The target was an SsgA family sporulation/cell division regulator from Microbispora: MIRYTSTPVTMWPGDLDAPAVPITARLHYDASDPYAVLLAFPGPSGTCTDGISWMFARALLFDGMDKPSGDCDIRIEPAEDEDWITFILHPLVEGAGLALHAPRETLARFLARTFEAVPMGGEASRIDWAAELAAVLGGAA

The starting nanobody, numbered sequentially along its chain, was: EVQLVESGGGLVQAGESLRLSCAASGSISSASSVGWYRQPPGKQREGVAAILVGDIPVYAESVKGRFAISKANAKNTVYLQMNSLRPEDTAVYYCKVGKNRQDYWGQGTQVTVSS

Predicted complex (target, then binder):
Amino acid sequence: MIRYTSTPVTMWPGDLDAPAVPITARLHYDASDPYAVLLAFPGPSGTCTDGISWMFARALLFDGMDKPSGDCDIRIEPAEDEDWITFILHPLVEGAGLALHAPRETLARFLARTFEAVPMGGEASRIDWAAELAAVLGGAA
Amino acid sequence: EVQLVESGGGLVQAGESLRLSCAASGSISSASSVGWYRQPPGKQREGVAAILVGDIPVYAESVKGRFAISKANAKNTVYLQMNSLRPEDTAVYYCKVGKNRQDYWGQGTQVTVSS
Repeated sequence: MIRYTSTPVTMWPGDLDAPAVPITARLHYDASDPYAVLLAFPGPSGTCTDGISWMFARALLFDGMDKPSGDCDIRIEPAEDEDWITFILHPLVEGAGLALHAPRETLARFLARTFEAVPMGGEASRIDWAAELAAVLGGAA
Repeated sequence: EVQLVESGGGLVQAGESLRLSCAASGSISSASSVGWYRQPPGKQREGVAAILVGDIPVYAESVKGRFAISKANAKNTVYLQMNSLRPEDTAVYYCKVGKNRQDYWGQGTQVTVSS
């Protein structure tokens, strides 16, 4: 039973007309956290274990493939070139977002694998609601 | 702009099949995604099936194994084959096409499944 999927994704910061050096990030999906996707960037070791990560809704990625979608922390939208998807990441420091561009097909294949693990609408059946409630209520203590 | 027209809905008995069609006025070969959604009586609209880029189908858990989505680009048409229908499949079914950085929706077709 596959509960976890991960894929490298090459991302291009800045303007697609004059892109900077690409970054190899990783997308992660764990069926035990079925609503969420993790986008992980490499750290000083050259691996994502000591890098920066952004967690966001799988539904946000799905919607963002077709239309501008997101919130204050992360936006996902089709680029002007339809073969590319733009991520706009907002670190908490200031208002200037970081634009990163990823290939549409890589994201679509990743999403399809996540939907094989947990189909649309099947997310709630994979959450340990007792553990989630304990974490929320225990936080008050 | 894309106009979408669904057809093939109707009243059927549980266990029977229906095939929905969605005719598009524009090319769907350049669409970023195509899909089917449904709104059961008194509930929110929910995803049923979609074809992602590269012709990869994805399904809702409640319909996986019973429904099949397909498209015919030459006919600008999206299909939903619905087998082994159940009363809980009763809903208005909507076609959606993602194109030009926006979603286009059909008017919907009623599917009613009686026991």

Nothing here was measured: every structure and every effect on binding came from computational prediction.

The first variant carried Y59S in CDR2, where the binder's Y59 formed a backbone-to-backbone hydrogen bond with target M120. It was predicted to bind far more weakly than its parent, the starting design. No reliable pose emerged, and since serine can make the same backbone bond, the contacts did not explain the loss.

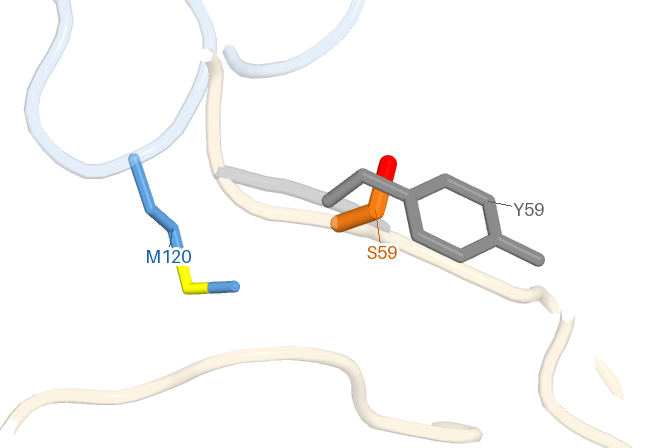
Y59S beside target M120, with the old side chain gray, the new one orange and the target blue. Dashes in these pictures mark polar contacts in a single prediction; the text follows the consensus of the predictions, so the two can differ.

In S33Y+Y59E+R101I, the Y59 mutation was flanked by changes to CDR1's S33, hydrogen-bonded to target D66, and CDR3's R101, which formed a salt bridge with target E77 and both touched P78 and bonded to its backbone. With these mutations, the modelled hold loosened sharply. The binder could not be placed with confidence. Isoleucine cannot form a salt bridge, but any of the three changes could have been responsible.

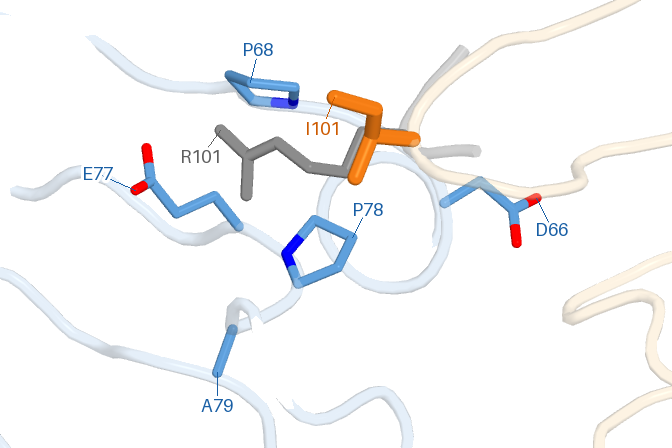
R101I on the parent's pose, near target E77, P78 and A79.

V58T altered a CDR2 valine that rested against target A112, F115 and M120. For predicted binding, it was very harmful, leaving no dependable pose. Threonine is about the size of valine, so the likely problem was putting a hydroxyl into a hydrophobic patch.

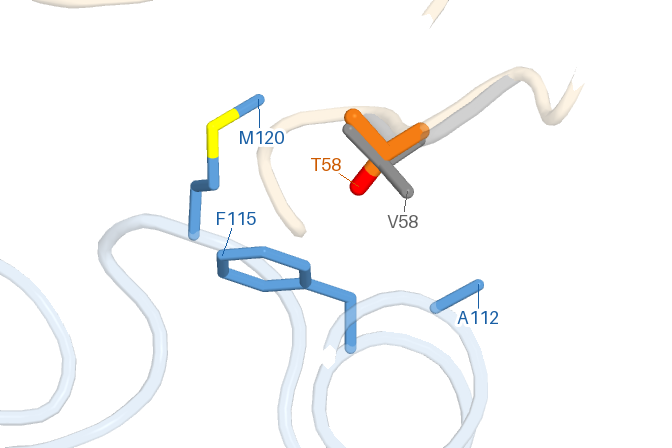
V58T on the parent's pose, with target A112, F115 and M120.

G98K replaced a CDR3 glycine that only grazed target D66. This variant was expected to bind much more weakly than the parent, and its position was uncertain. A lysine near an aspartate looks attractive, but there may have been no room for it, or the loop may have needed glycine's flexibility.

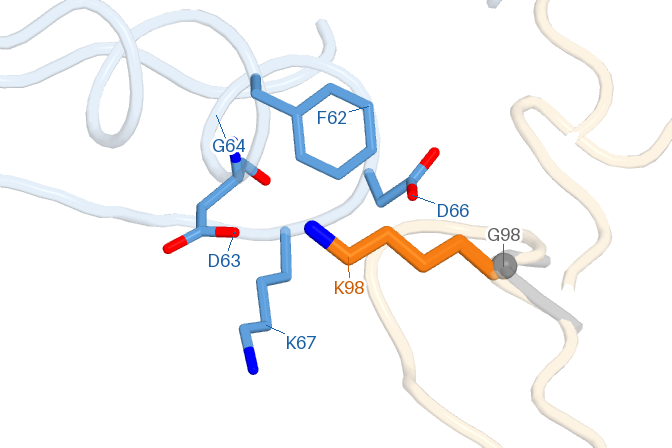
G98K on the parent's pose, near target D63, D66 and K67.

V53Y+Y59W+G98K combined that lysine with large aromatics in CDR2, where V53 lay against target R104 and Y59 bonded to the M120 backbone. The computed grip slackened greatly, with no convincing pose. G98K had been damaging alone, so little could be learned about the aromatics.

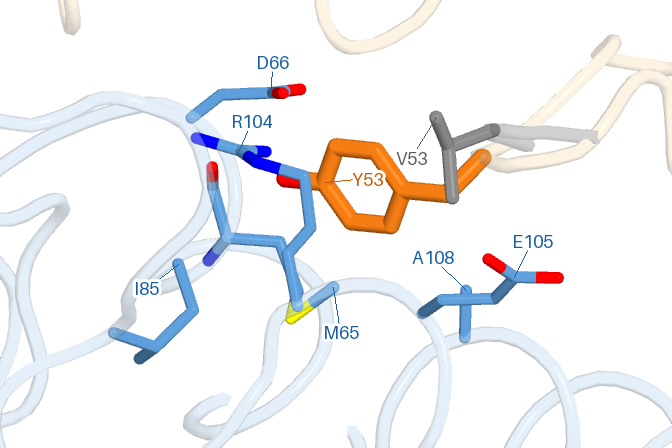
V53Y on the parent's pose, near target R104, E105 and A108.

S32N changed a CDR1 serine that hydrogen-bonded to target D66. The mutation was beneficial for predicted binding, and this variant became the parent. N32 bonded to target E82 instead and leaned on R104, probably helped by the longer reach of its amide. In CDR3, R101 gained a backbone hydrogen bond to target E82 and Q102 a backbone-to-backbone bond with D66, while the binder's I56 lost touch with target A112.

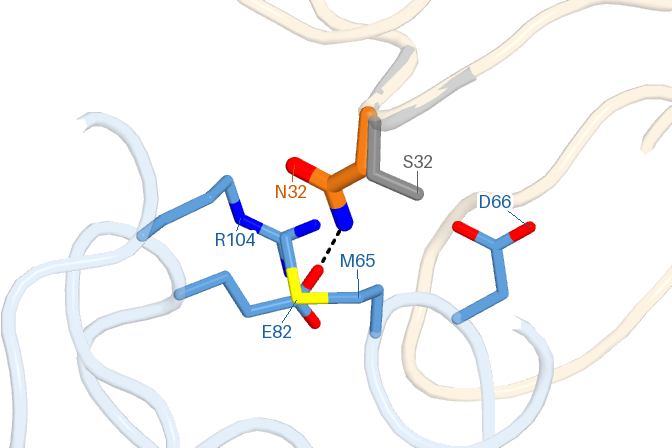
S32N with target D66, E82 and R104.

L52Y+V58A+R101L changed CDR2's L52, which touched target F62, along with V58, against target A112 and F115, and the salt-bridging R101. The result was predicted to bind far more weakly than the parent. The binder adopted a different pose, with Y52 on target P13 and I23 and bonded to the V21 backbone, A58 on V21 and I23, and L101 without a lasting partner. Disturbing the hydrophobic and charged anchors together probably cost it the original site.

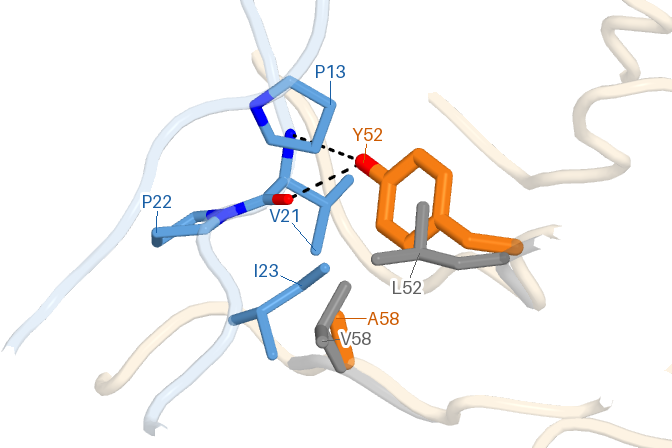
L52Y and V58A near target P13, V21 and I23, with the parent overlaid on the variant's pose.

K96E reversed the charge of a CDR3 lysine that formed a salt bridge with target D66. With glutamate there, the predicted hold weakened drastically. No trustworthy pose remained, plausibly because attraction had turned into repulsion.

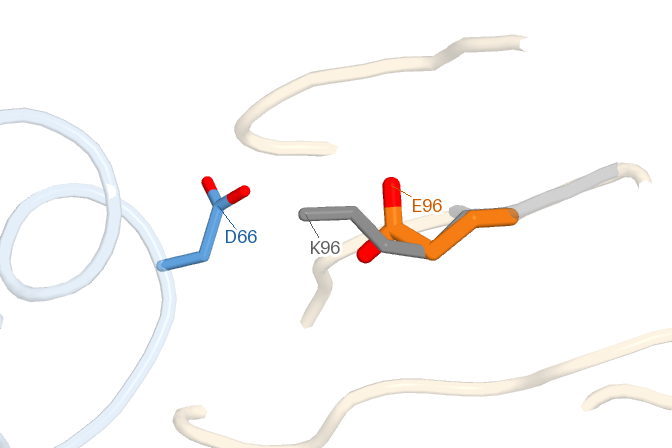
K96E on the parent's pose, beside target D66.

N32L replaced the asparagine that bonded to target E82 and touched R104. It was strongly detrimental to modelled binding and gave no settled pose. Leucine is similar in size but its side chain cannot hydrogen-bond, suggesting that this spot called for a polar group, as serine and asparagine both provided.

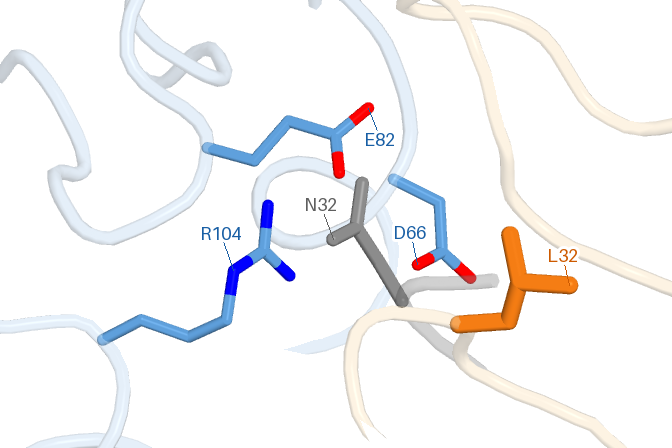
N32L with target D66, E82 and R104.

K96N put a neutral amide in place of the lysine paired with target D66. This binder was computed to bind much more weakly than the parent, again without a reliable pose. Taken with K96E, this implied that avoiding repulsion was not enough, and that lysine's charge and reach mattered.

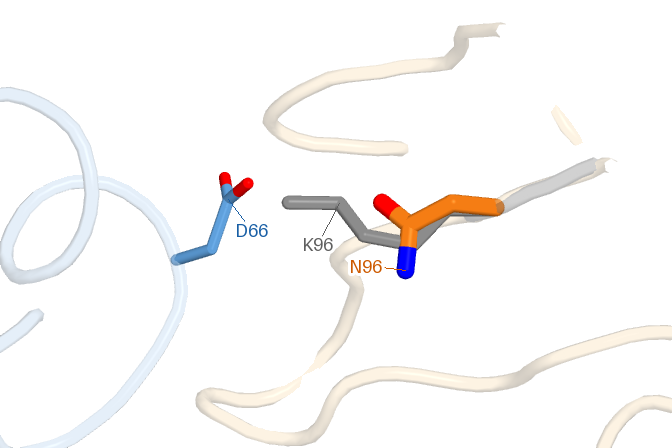
K96N on the parent's pose, beside target D66.

R101F exchanged the arginine that engaged target E77, P78 and E82 for an aromatic ring. With it, the expected hold loosened severely, and the binder's placement was uncertain. A ring might stack on proline, but it presumably could not replace the salt bridge or the side-chain hydrogen bond.

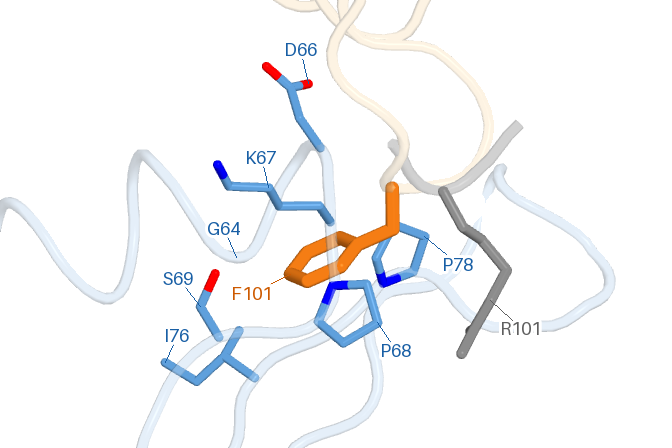
R101F on the parent's pose, near target K67, P68 and P78.

D103E lengthened a CDR3 acid that touched target K67 and formed a salt bridge with it, while lying near the like-charged D66. For predicted binding it was helpful, and it was carried forward. E103 kept the bridge, although now near both target D63 and D66. The binder's N100 gained a backbone hydrogen bond to target E82, and R101 packed against that residue. The extra methylene may have let the loop settle closer without giving up K67.

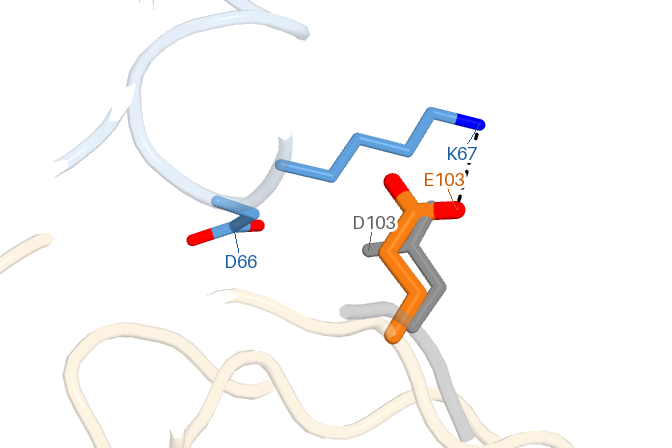
D103E with target D66 and K67.

L52I swapped a leucine lying against target F62 and A108 for its isomer. The variant was predicted to bind more strongly than the parent and replaced it. I52 kept both contacts and added target L111, while R101 picked up target E80. Branching nearer the backbone probably fitted this hydrophobic surface better.

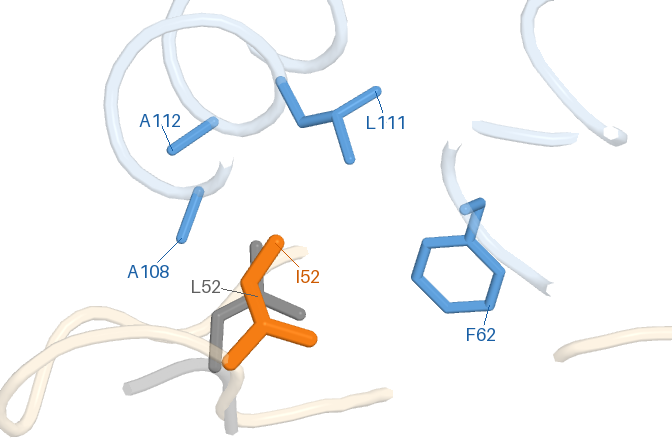
L52I with target F62, A108, L111 and A112.

V58I+Y59G+Q102R changed V58, against target A112 and F115, and two residues that bonded backbone to backbone, Y59 with target M120 and Q102 with target D66. With all three present, the modelled hold tightened, giving a new parent. I58 also reached target F62, and both backbone bonds survived. Fuller hydrophobic packing or added positive charge near an acidic surface may have helped, but no mutation was isolated. Why glycine was tolerated here when serine alone had not been remained unexplained.

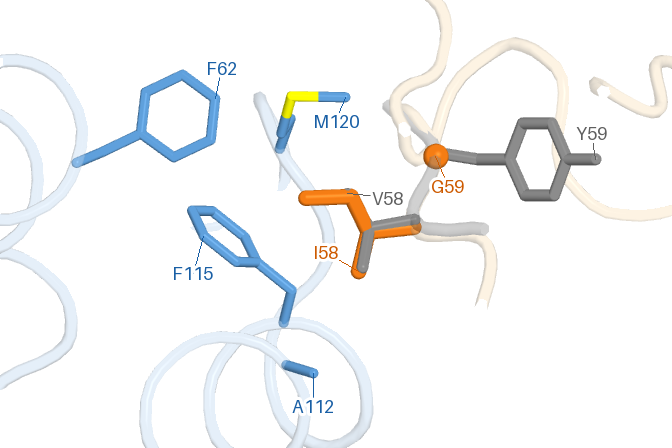
V58I and Y59G with target F62, A112, F115 and M120.

S33T+G59Y+N100R altered S33, hydrogen-bonded to target D66, and two residues that bonded through their backbones, G59 to target M120 and CDR3's N100 to target E82. The combination was very harmful to predicted binding. T33 and R100 kept those bonds, and T33, I52 and I58 added packing on target D66, F62 and M120, respectively. However, Y59 only brushed target P119 and M120, N32 lost target E82 and R104, and R101 lost its backbone bond to E82. The lost hydrogen bonds apparently outweighed the new packing, though no single mutation could be blamed.

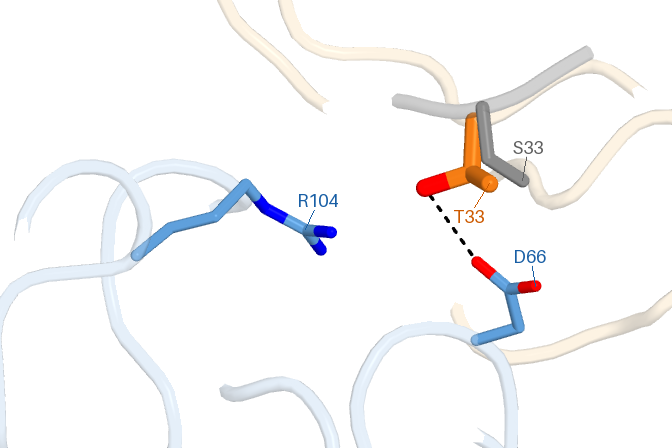
S33T with target D66 and R104.

R101S shortened the arginine that engaged target E77, P78 and E82. This variant was expected to bind far more weakly than the parent and had no dependable pose. A small polar residue fared as poorly as phenylalanine, pointing to a need for arginine's length and charge.

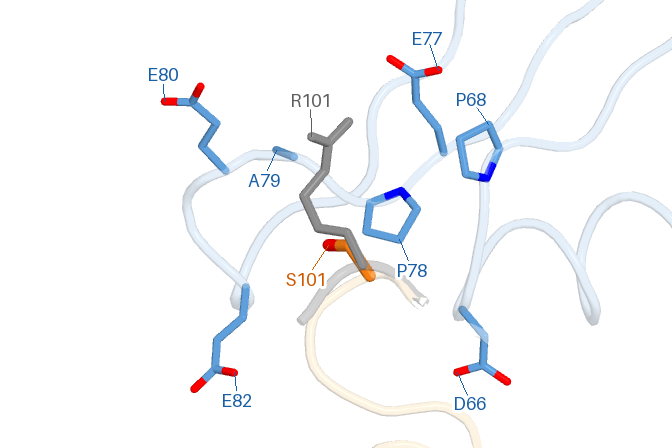
R101S on the parent's pose, near target E77, P78 and E82.

The best design carried S32N+L52I+V58I+Y59G+Q102R+D103E. It had a confidently modelled interface and was predicted to bind far more strongly than the starting nanobody.

Its sequence was: EVQLVESGGGLVQAGESLRLSCAASGSISSANSVGWYRQPPGKQREGVAAIIVGDIPIGAESVKGRFAISKANAKNTVYLQMNSLRPEDTAVYYCKVGKNRREYWGQGTQVTVSS

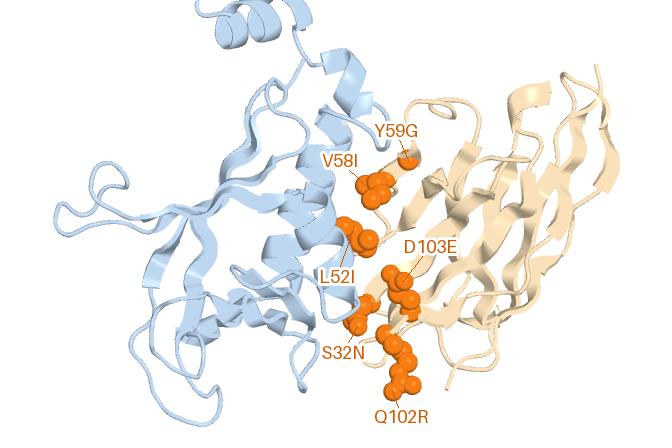
The final complex, with the target pale blue, the binder pale orange and mutated side chains as orange spheres.

Overall, the predictions favored branched hydrophobic residues at binder positions 52 and 58, both isoleucine in the best design, against the helical patch of target F62, A108, L111, A112 and F115. They favored long, positive side chains at binder positions 96 and 101, lysine for target D66 and arginine for E77, and glutamate at 103 for target K67. Small polar residues completed the network, with N32 bonding to target E82 and S33 to D66. Backbone bonds ran from binder positions 59 and 61 to target M120, from 100 and 101 to E82, and from 102 to D66, although a backbone contact did not make a side chain freely replaceable. The changes to avoid were a polar group at 58, a hydrophobic one at 32, lysine in place of G98, serine at 59 and, above all, loss of the positive charge at 96 or 101.